# Side-chain replacements in a nanobody modelled against a putative AraC-type regulatory protein

The starting design is a 113-residue nanobody (VHH) that sits against strands and neighbouring loops of its target, a putative AraC-type regulatory protein from Enterobacteriaceae. All structures and effects described here come from computational prediction, not measurement.

Target sequence: MISDKSVEKLLGKLSREIAQRTPCTGDFPTAVEGLELFRRNEPASPVSCLVPPSIVLVADGAKIMWVGGEPYEYNAEKFLITSLDLPASSEVLQASATRPCVGVAYKLDQRVLDGINCTGKPAARQKTRRGNGCRDRYSY

Starting binder: QVQLQESGGGLVQAGGSLRLSCAASGNISGLDLRGWYRQAPGKEREFVAAIYKETRTFYADSVKGRFTISRDNAKNTVYLQMNSLKPEDTAVYYCASPNGEYWGQGTQVTVSS

Predicted structure:
Amino acid sequence: MISDKSVEKLLGKLSREIAQRTPCTGDFPTAVEGLELFRRNEPASPVSCLVPPSIVLVADGAKIMWVGGEPYEYNAEKFLITSLDLPASSEVLQASATRPCVGVAYKLDQRVLDGINCTGKPAARQKTRRGNGCRDRYSY
Amino acid sequence: QVQLQESGGGLVQAGGSLRLSCAASGNISGLDLRGWYRQAPGKEREFVAAIYKETRTFYADSVKGRFTISRDNAKNTVYLQMNSLKPEDTAVYYCASPNGEYWGQGTQVTVSS
């Protein structure tokens, strides 16, 4: 086999594809049910939430998930898998407008949909559009 | 490929201070988040403090204001300065790398009343 299959090269391509499809900080649904892209342009303080069962891959940047008071860093070398709804908080550790934290989340449980944020409260009525995804209330 | 070595534990009276050190060796590239955990007998391990890269620090509420984590990148060493020690701080203290992939052997801290 002649192809170069290095994980680093594939992650670089993935991060560029995500960045092209995420115009701002937010979560962006895709045509695949349960699959979202995310972008974070700046580091952010932790937001408490109920984290749904999901698989989260960070293609560029770094994040930390606080579960039971313990930190779990996830980045391009370490993805996050949660198997049950978790009370947790998420924090963006490494991101900038020129090099955003970008990634993919696949939700295994569809109960956590539009209208619920990481604080566990329904999202306030706002001009935010679900298909647009540009908002700051997400924590994965 | 990464080795973590704790030092600085011991017996101290309540109100006293200790400084723990965690030297890292091996392939330490990518050890951006470094931290301290502790485990008292019969209890689950709990998070104490962490430092991300140069200066971003995190503390458990039970130690905030008394403990200070710091890092010397030239020596690849992380320090935990523990002040105003209490008997409930008695535990084996472990340093660890991100997500617990690498752990030190632990160092005993005993705080007598």
């Amino acid at each position: 086999m002649i192809s170069d299959k290095s994980v680093e090269k594939l992650l670089g391509k993935l991060s560029r594809e995500i960045a092209q499809r995420t115009p701002c900080t937010g979560d962006f649904p895709t045509a695949v049910e349960g699959l979202e892209l995310f972008r974070r342009n700046e580091p952010a303080s932790p937001v408490s939430c109920l984290v749904p069962p999901s698989i989260v891959l960070v293609a560029d940047g770094a994040k930390i998930m606080w579960v039971g008071g313990e930190p779990y860093e996830y980045n391009a070398e370490k993805f996050l898998i949660t198997s049950l709804d978790l009370p947790a908080s998420s924090e963006v550790l490494q991101a900038s407008a020129t090099r955003p934290c970008v990634g993919v989340a696949y939700k295994l449980d569809q109960r956590v949909l539009d209208g619920i944020n990481c604080t566990g409260k329904p999202a306030a009525r706002q001009k935010t559009r679900r298909g647009n995804g540009c908002r700051d209330r997400y924590s994965y | 490929q990464v080795q973590l070595q704790e030092s600085g534990g011991g017996l101290v009276q309540a109100g006293g201070s200790l400084r723990l050190s965690c030297a890292a060796s091996g392939n330490i590239s990518g050890l951006d988040l470094r931290g301290w955990y502790r485990q008292a007998p019969g209890k689950e391990r709990e998070f104490v403090a962490a430092i991300y890269k140069e200066t971003r620090t995190f503390y458990a509420d039970s130690v905030k204001g008394r403990f200070t984590i710091s890092r010397d990148n030239a020596k690849n060493t992380v320090y935990l300065q523990m002040n105003s020690l209490k008997p409930e701080d008695t535990a084996v203290y472990y340093c660890a790398s991100p997500n617990g992939e690498y752990w030190g052997q632990g160092t005993q801290v005993t705080v007598s009343s």

Numbering runs sequentially along each chain, without an antibody scheme. In the binder's CDR2, Tyr52, Lys53, Arg56 and Phe58 cover the target strand from Glu91 to Gln94. Binder Leu33 in CDR1 and Asn99 in CDR3 meet target Glu73, while binder Glu101 pairs with target Lys78. From the framework, Phe47 rests on target Trp66 and Pro71, and Arg45 pairs with target Glu70.

## 1. Mutant p.Asn99Gln/p.Glu101Val

Binder Asn99 lies against target Tyr72 and Glu73, hydrogen-bonding to the latter's backbone, and Glu101 forms a salt bridge with target Lys78. With glutamine and valine in their places, the predicted effect is strongly negative. No reliable binding mode emerges. Either the longer amide or the lost charge could be responsible.

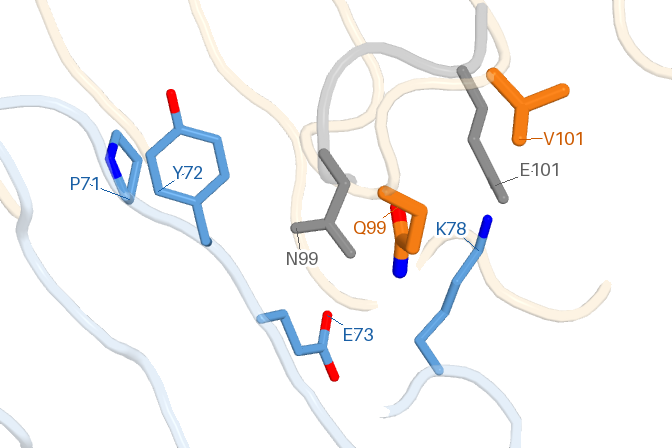
The p.Asn99Gln/p.Glu101Val mutant overlaid on the earlier pose, with old side chains gray, new ones orange and target Pro71, Tyr72, Glu73 and Lys78 blue. Dashes in these pictures mark polar contacts in a single prediction; a bond that most other predictions lack is treated as absent in the text.

## 2. Mutant p.Arg56Met

Methionine replaces binder Arg56, which pairs with target Glu91 and hydrogen-bonds to the backbone of Val92 and Leu93. The mutant is expected to be a much weaker binder. Its placement is uncertain, probably because methionine offers length without arginine's charge or hydrogen-bond donors.

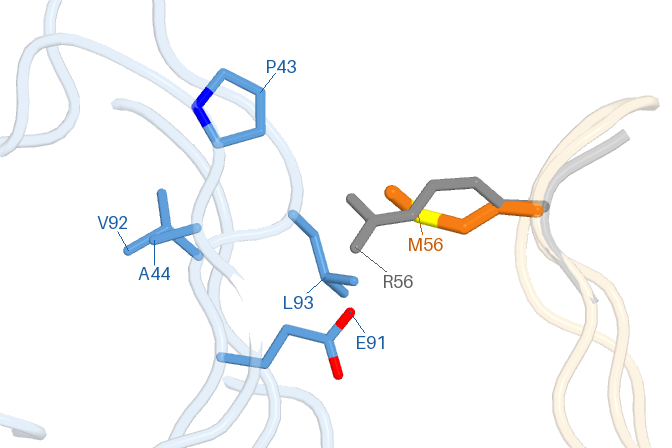
The p.Arg56Met mutant overlaid on the earlier pose, with target Glu91, Val92 and Leu93.

## 3. Mutant p.Asp32Ser

Binder Asp32, in CDR1, has no consistent target contact. Serine here is predicted to be helpful, and the mutant becomes the best design so far. Ser32 grazes target Glu73, while binder Arg56 loses its hydrogen bond to the target Val92 backbone. The benefit may come from removing a negative charge near a glutamate.

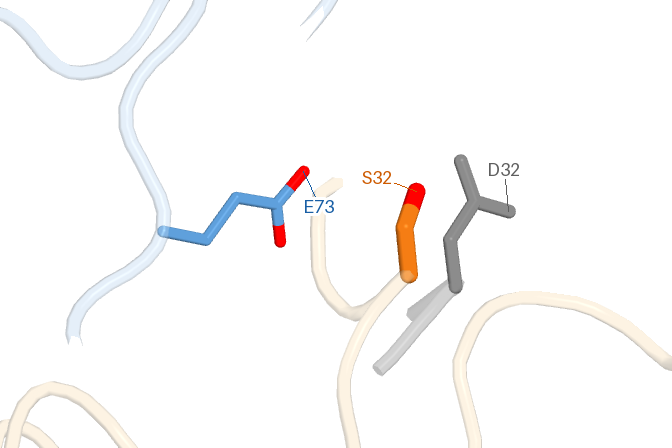
The p.Asp32Ser replacement beside target Glu73.

## 4. Mutant p.Arg56His

In the Ser32 design, histidine replaces Arg56, the salt-bridge partner of target Glu91. This mutant is predicted to bind far more weakly and has no well-defined pose. Histidine, shorter and mostly neutral, probably cannot sustain the ion pair.

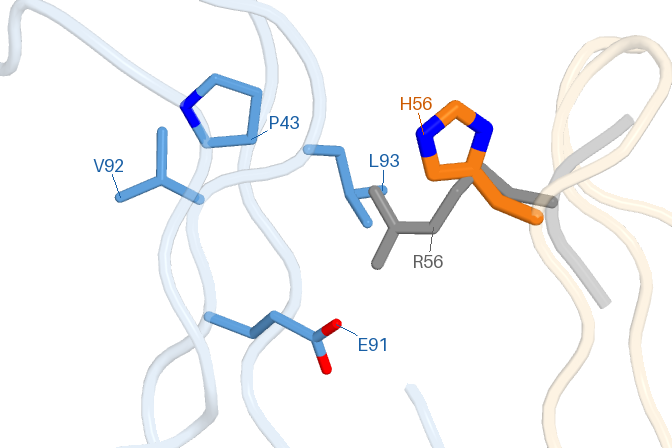
The p.Arg56His replacement with target Glu91, Val92 and Leu93.

## 5. Mutant p.Asn99Glu

Binder Asn99, which contacts target Tyr72 and Glu73 and bonds to the Glu73 backbone, becomes glutamate. The predicted effect is sharply negative. The complex is not confidently modelled. Glutamate's side chain cannot donate a hydrogen bond, and its extra length and charge may suit this acidic site poorly.

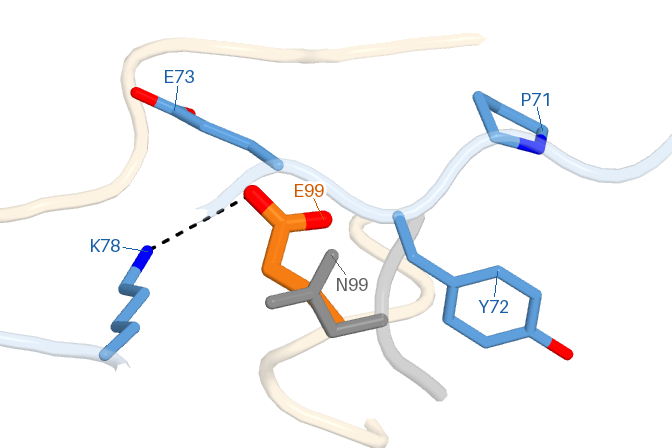
The p.Asn99Glu replacement with target Pro71, Tyr72, Glu73 and Lys78.

## 6. Mutant p.Ser32Asn/p.Phe58His

Binder Ser32 lightly touches target Glu73, and Phe58 packs against target Trp66 and Leu93. Changing them to asparagine and histidine is predicted to be harmful, so both stay. No dependable pose results. Histidine may be too polar for that hydrophobic patch, although its effect cannot be separated from asparagine's.

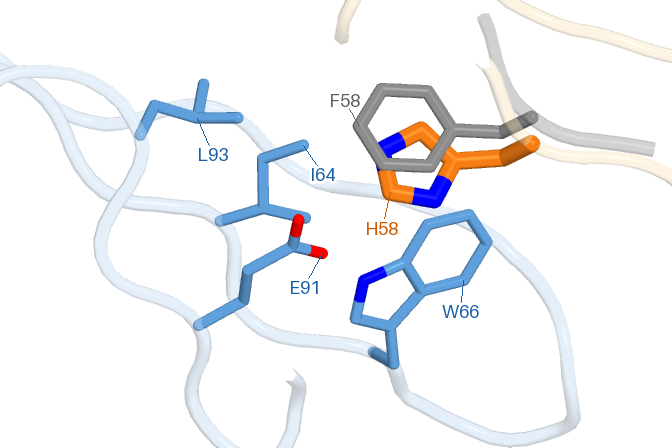
The p.Phe58His replacement with target Ile64, Trp66, Glu91 and Leu93.

## 7. Mutant p.Gly100Arg

Arginine replaces binder Gly100, a CDR3 residue without a stable target contact. The mutant is predicted to bind more tightly and is carried forward. Arg100 forms a salt bridge with target Glu70, hydrogen-bonds to the Pro71 backbone and lies against Tyr72. Elsewhere, binder Ser32 gains a hydrogen bond to target Glu73, and binder Pro98 loses its packing with target Pro71. Arginine seems to fit because it serves acidic and aromatic neighbours at once.

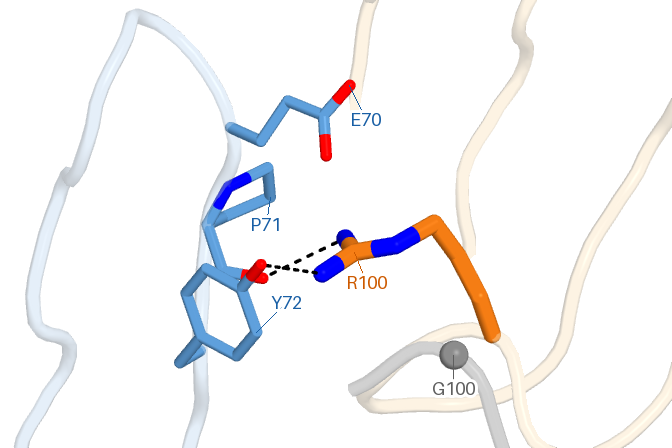
The p.Gly100Arg replacement with target Glu70, Pro71 and Tyr72.

## 8. Mutant p.Leu33Tyr

In the design carrying Ser32 and Arg100, binder Leu33 rests against target Glu73. With tyrosine there, the nanobody is expected to be a far weaker binder. It cannot be placed reliably, perhaps because the rigid ring needs more room than this site allows.

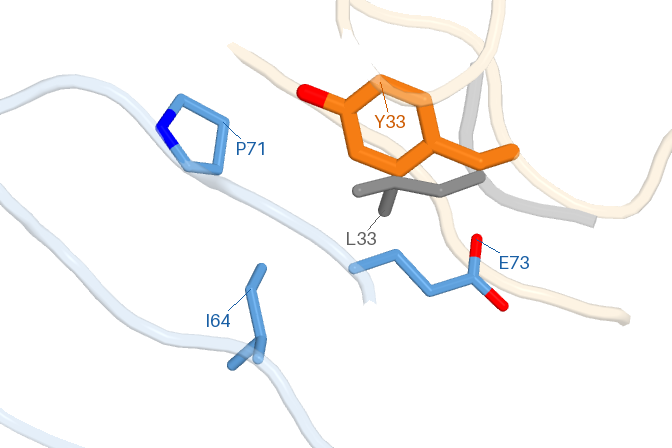
The p.Leu33Tyr mutant overlaid on the earlier pose, with target Ile64, Pro71 and Glu73.

## 9. Mutant p.Arg56Gln/p.Arg100Leu

Binder Arg56 engages target Glu91 and the Val92 backbone, while Arg100 engages target Glu70, Pro71 and Tyr72. Replacing them with glutamine and leucine is predicted to be very harmful. No convincing complex forms. The loss of both salt bridges is the likely cause, though each one's share is unknown.

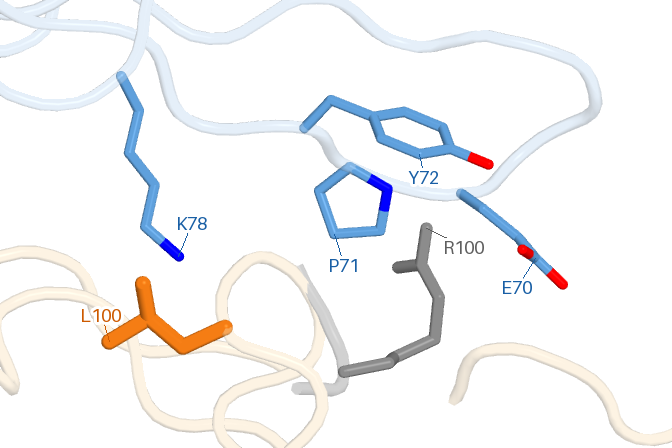
The p.Arg100Leu replacement overlaid on the earlier pose, with target Glu70, Pro71, Tyr72 and Lys78.

## 10. Mutant p.Pro98Tyr

Binder Pro98, in CDR3, only brushes target Glu73 and Lys78. For tyrosine, the predicted effect is strongly negative. Yet Tyr98 packs against target Lys78, and binder Tyr52 and Asn99 gain packing with target Glu73. These contacts do not explain the result.

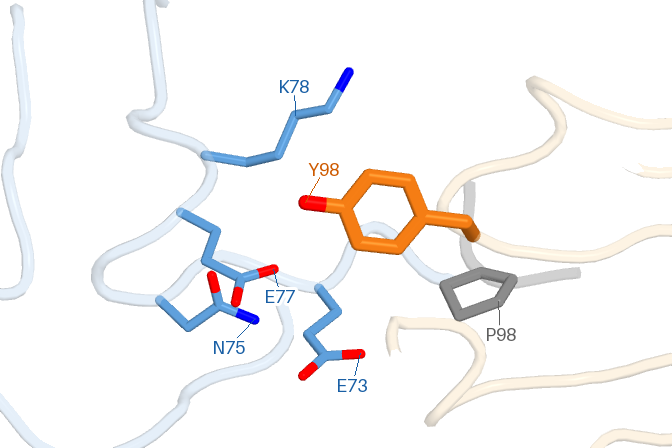
The p.Pro98Tyr replacement with target Glu73, Asn75, Glu77 and Lys78.

## 11. Mutant p.Asn99Gly

Glycine replaces binder Asn99, which leans on target Tyr72 and bonds to the Glu73 backbone. The mutant is predicted to bind much more weakly. Gly99 merely skims target Lys78. Binder Leu33 gains packing with target Ile64, but Ser32 loses its bond to target Glu73, and Arg100 its hold on target Pro71 and Tyr72. Asparagine may therefore help position its neighbours as well as make its own contacts.

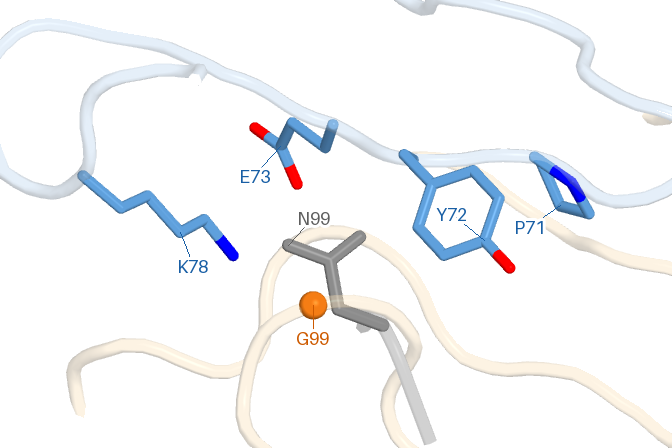
The p.Asn99Gly replacement with target Pro71, Tyr72, Glu73 and Lys78.

## 12. Mutant p.Tyr52Ile

Binder Tyr52 covers target Leu93 and Gln94 and hydrogen-bonds to the latter. Isoleucine here is predicted to be highly harmful. The binding mode becomes uncertain, suggesting that a short, branched hydrocarbon cannot stand in for a broad ring with a polar group.

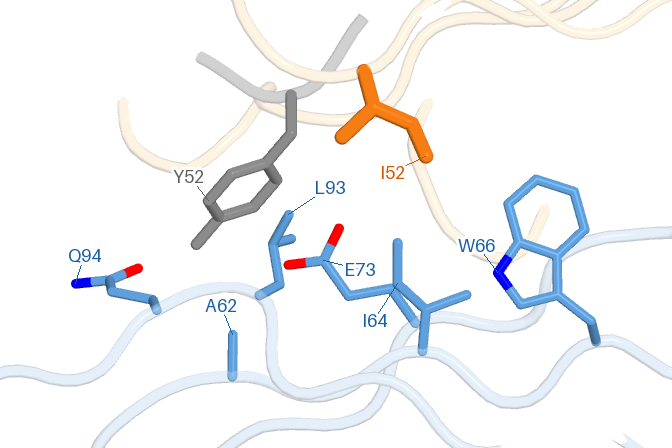
The p.Tyr52Ile replacement with target Ala62, Glu73, Leu93 and Gln94.

## 13. Mutant p.Arg56Tyr

Tyrosine replaces binder Arg56, partner to target Glu91 and the Val92 backbone. A much weaker binder is expected, and no trustworthy pose is found. Like methionine and histidine, tyrosine lacks a far-reaching positive charge, which appears to be what this position needs.

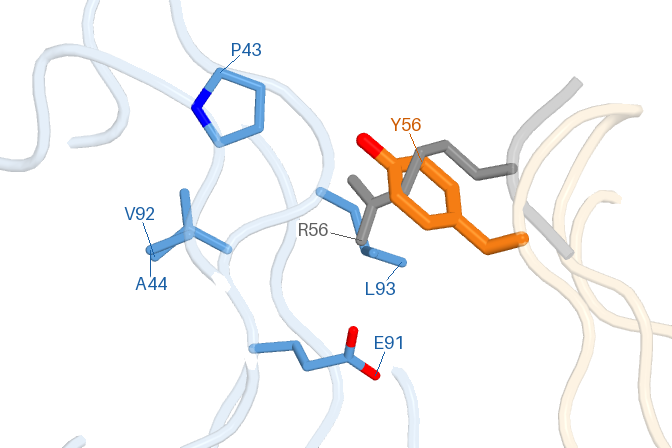
The p.Arg56Tyr replacement with target Glu91, Val92 and Leu93.

## 14. Mutant p.Tyr52Trp/p.Pro98Asp

Binder Tyr52, on target Leu93 and Gln94, becomes tryptophan, and Pro98, in marginal contact with target Glu73 and Lys78, becomes aspartate. The predicted effect is positive, making this the best design so far.

Trp52 still covers target Leu93 and Gln94, extends to Ala62 and Glu73, and hydrogen-bonds to Glu73 instead of Gln94. Asp98 forms a salt bridge with target Lys78. Binder Leu33 shifts from target Glu73 to Pro71, while binder Tyr37 and Phe58 gain packing with target Glu70 and Ile64, respectively. The wider ring and the new ion pair are both plausible contributors, but neither is tested alone.

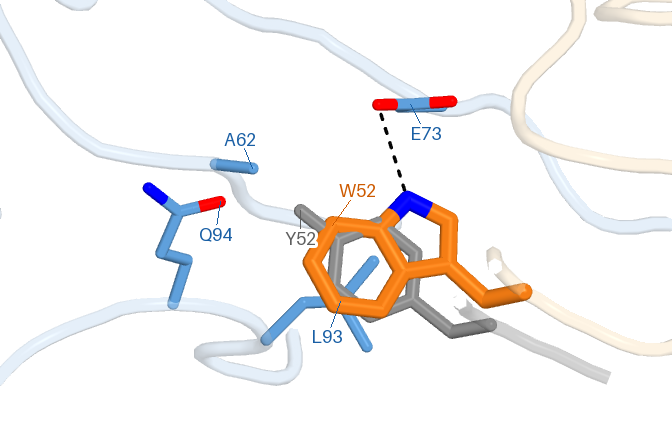
The p.Tyr52Trp replacement with target Ala62, Glu73, Leu93 and Gln94.

## 15. Mutant p.Trp52Tyr/p.Arg100Gly

With Asp98 retained, two binder positions revert: Trp52, which spans target Ala62, Glu73, Leu93 and Gln94, and Arg100, which holds target Glu70, Pro71 and Tyr72. The mutant is predicted to bind far more weakly. Tyr52 contacts target Leu93 and bonds to Gln94, while Gly100 has no lasting contact. Given mutant 7, losing arginine probably matters, but the part played by position 52 remains unresolved.

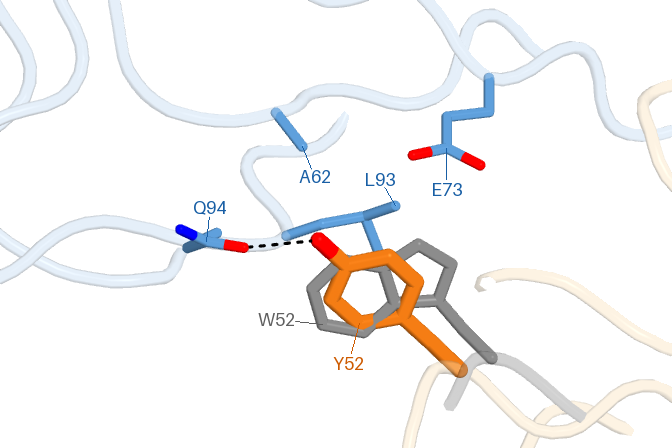
The p.Trp52Tyr replacement with target Ala62, Glu73, Leu93 and Gln94.

## 16. Mutant p.Glu101Leu

In the best design so far, Glu101 scarcely reaches target Lys78. Leucine here is predicted to be harmless but brings no clear gain, and it is not kept. Leu101 makes no persistent contact, and binder Leu33 regains packing with target Glu73. Glutamate may be dispensable because binder Asp98 now pairs with the lysine, so this result does not settle its role in mutant 1.

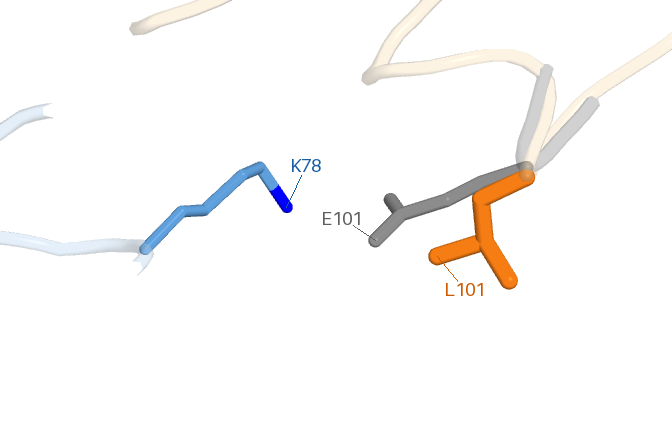
The p.Glu101Leu replacement beside target Lys78.

## The final design and what the target favors

The best design overall is mutant 14, which carries p.Asp32Ser/p.Tyr52Trp/p.Pro98Asp/p.Gly100Arg relative to the start. It is predicted to bind much more tightly than the starting design, with moderate confidence in the modelled interface.

Final binder: QVQLQESGGGLVQAGGSLRLSCAASGNISGLSLRGWYRQAPGKEREFVAAIWKETRTFYADSVKGRFTISRDNAKNTVYLQMNSLKPEDTAVYYCASDNREYWGQGTQVTVSS

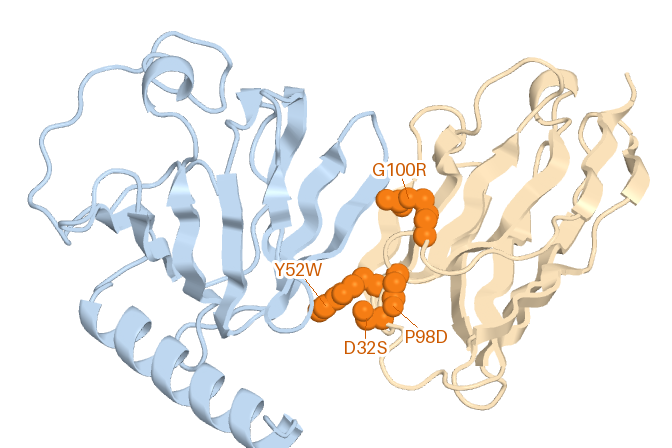
The whole final complex, with the target pale blue, the binder pale orange and side chains that differ from the start as orange spheres.

The predictions favor a binder that matches the target's charges: arginine at 56 for target Glu91, arginine at 100 for target Glu70 and, with less direct support, aspartate at 98 for target Lys78. Near target Glu73, they favor a small, neutral serine at 32 and a backbone-bonding asparagine at 99. Position 52 appears to need an aromatic ring able to hydrogen-bond, with tryptophan favored in combination with Asp98. Binder Leu33, Phe47 and Phe58 supply hydrophobic packing over target Ile64, Trp66 and Pro71, although Phe47 is never varied. In this setting, position 101 tolerates leucine.

The predictions argue against giving up either arginine, placing acidic side chains at 32 or 99, removing the side chain at 99 or the ring at 52, and introducing tyrosine at 33 or 98.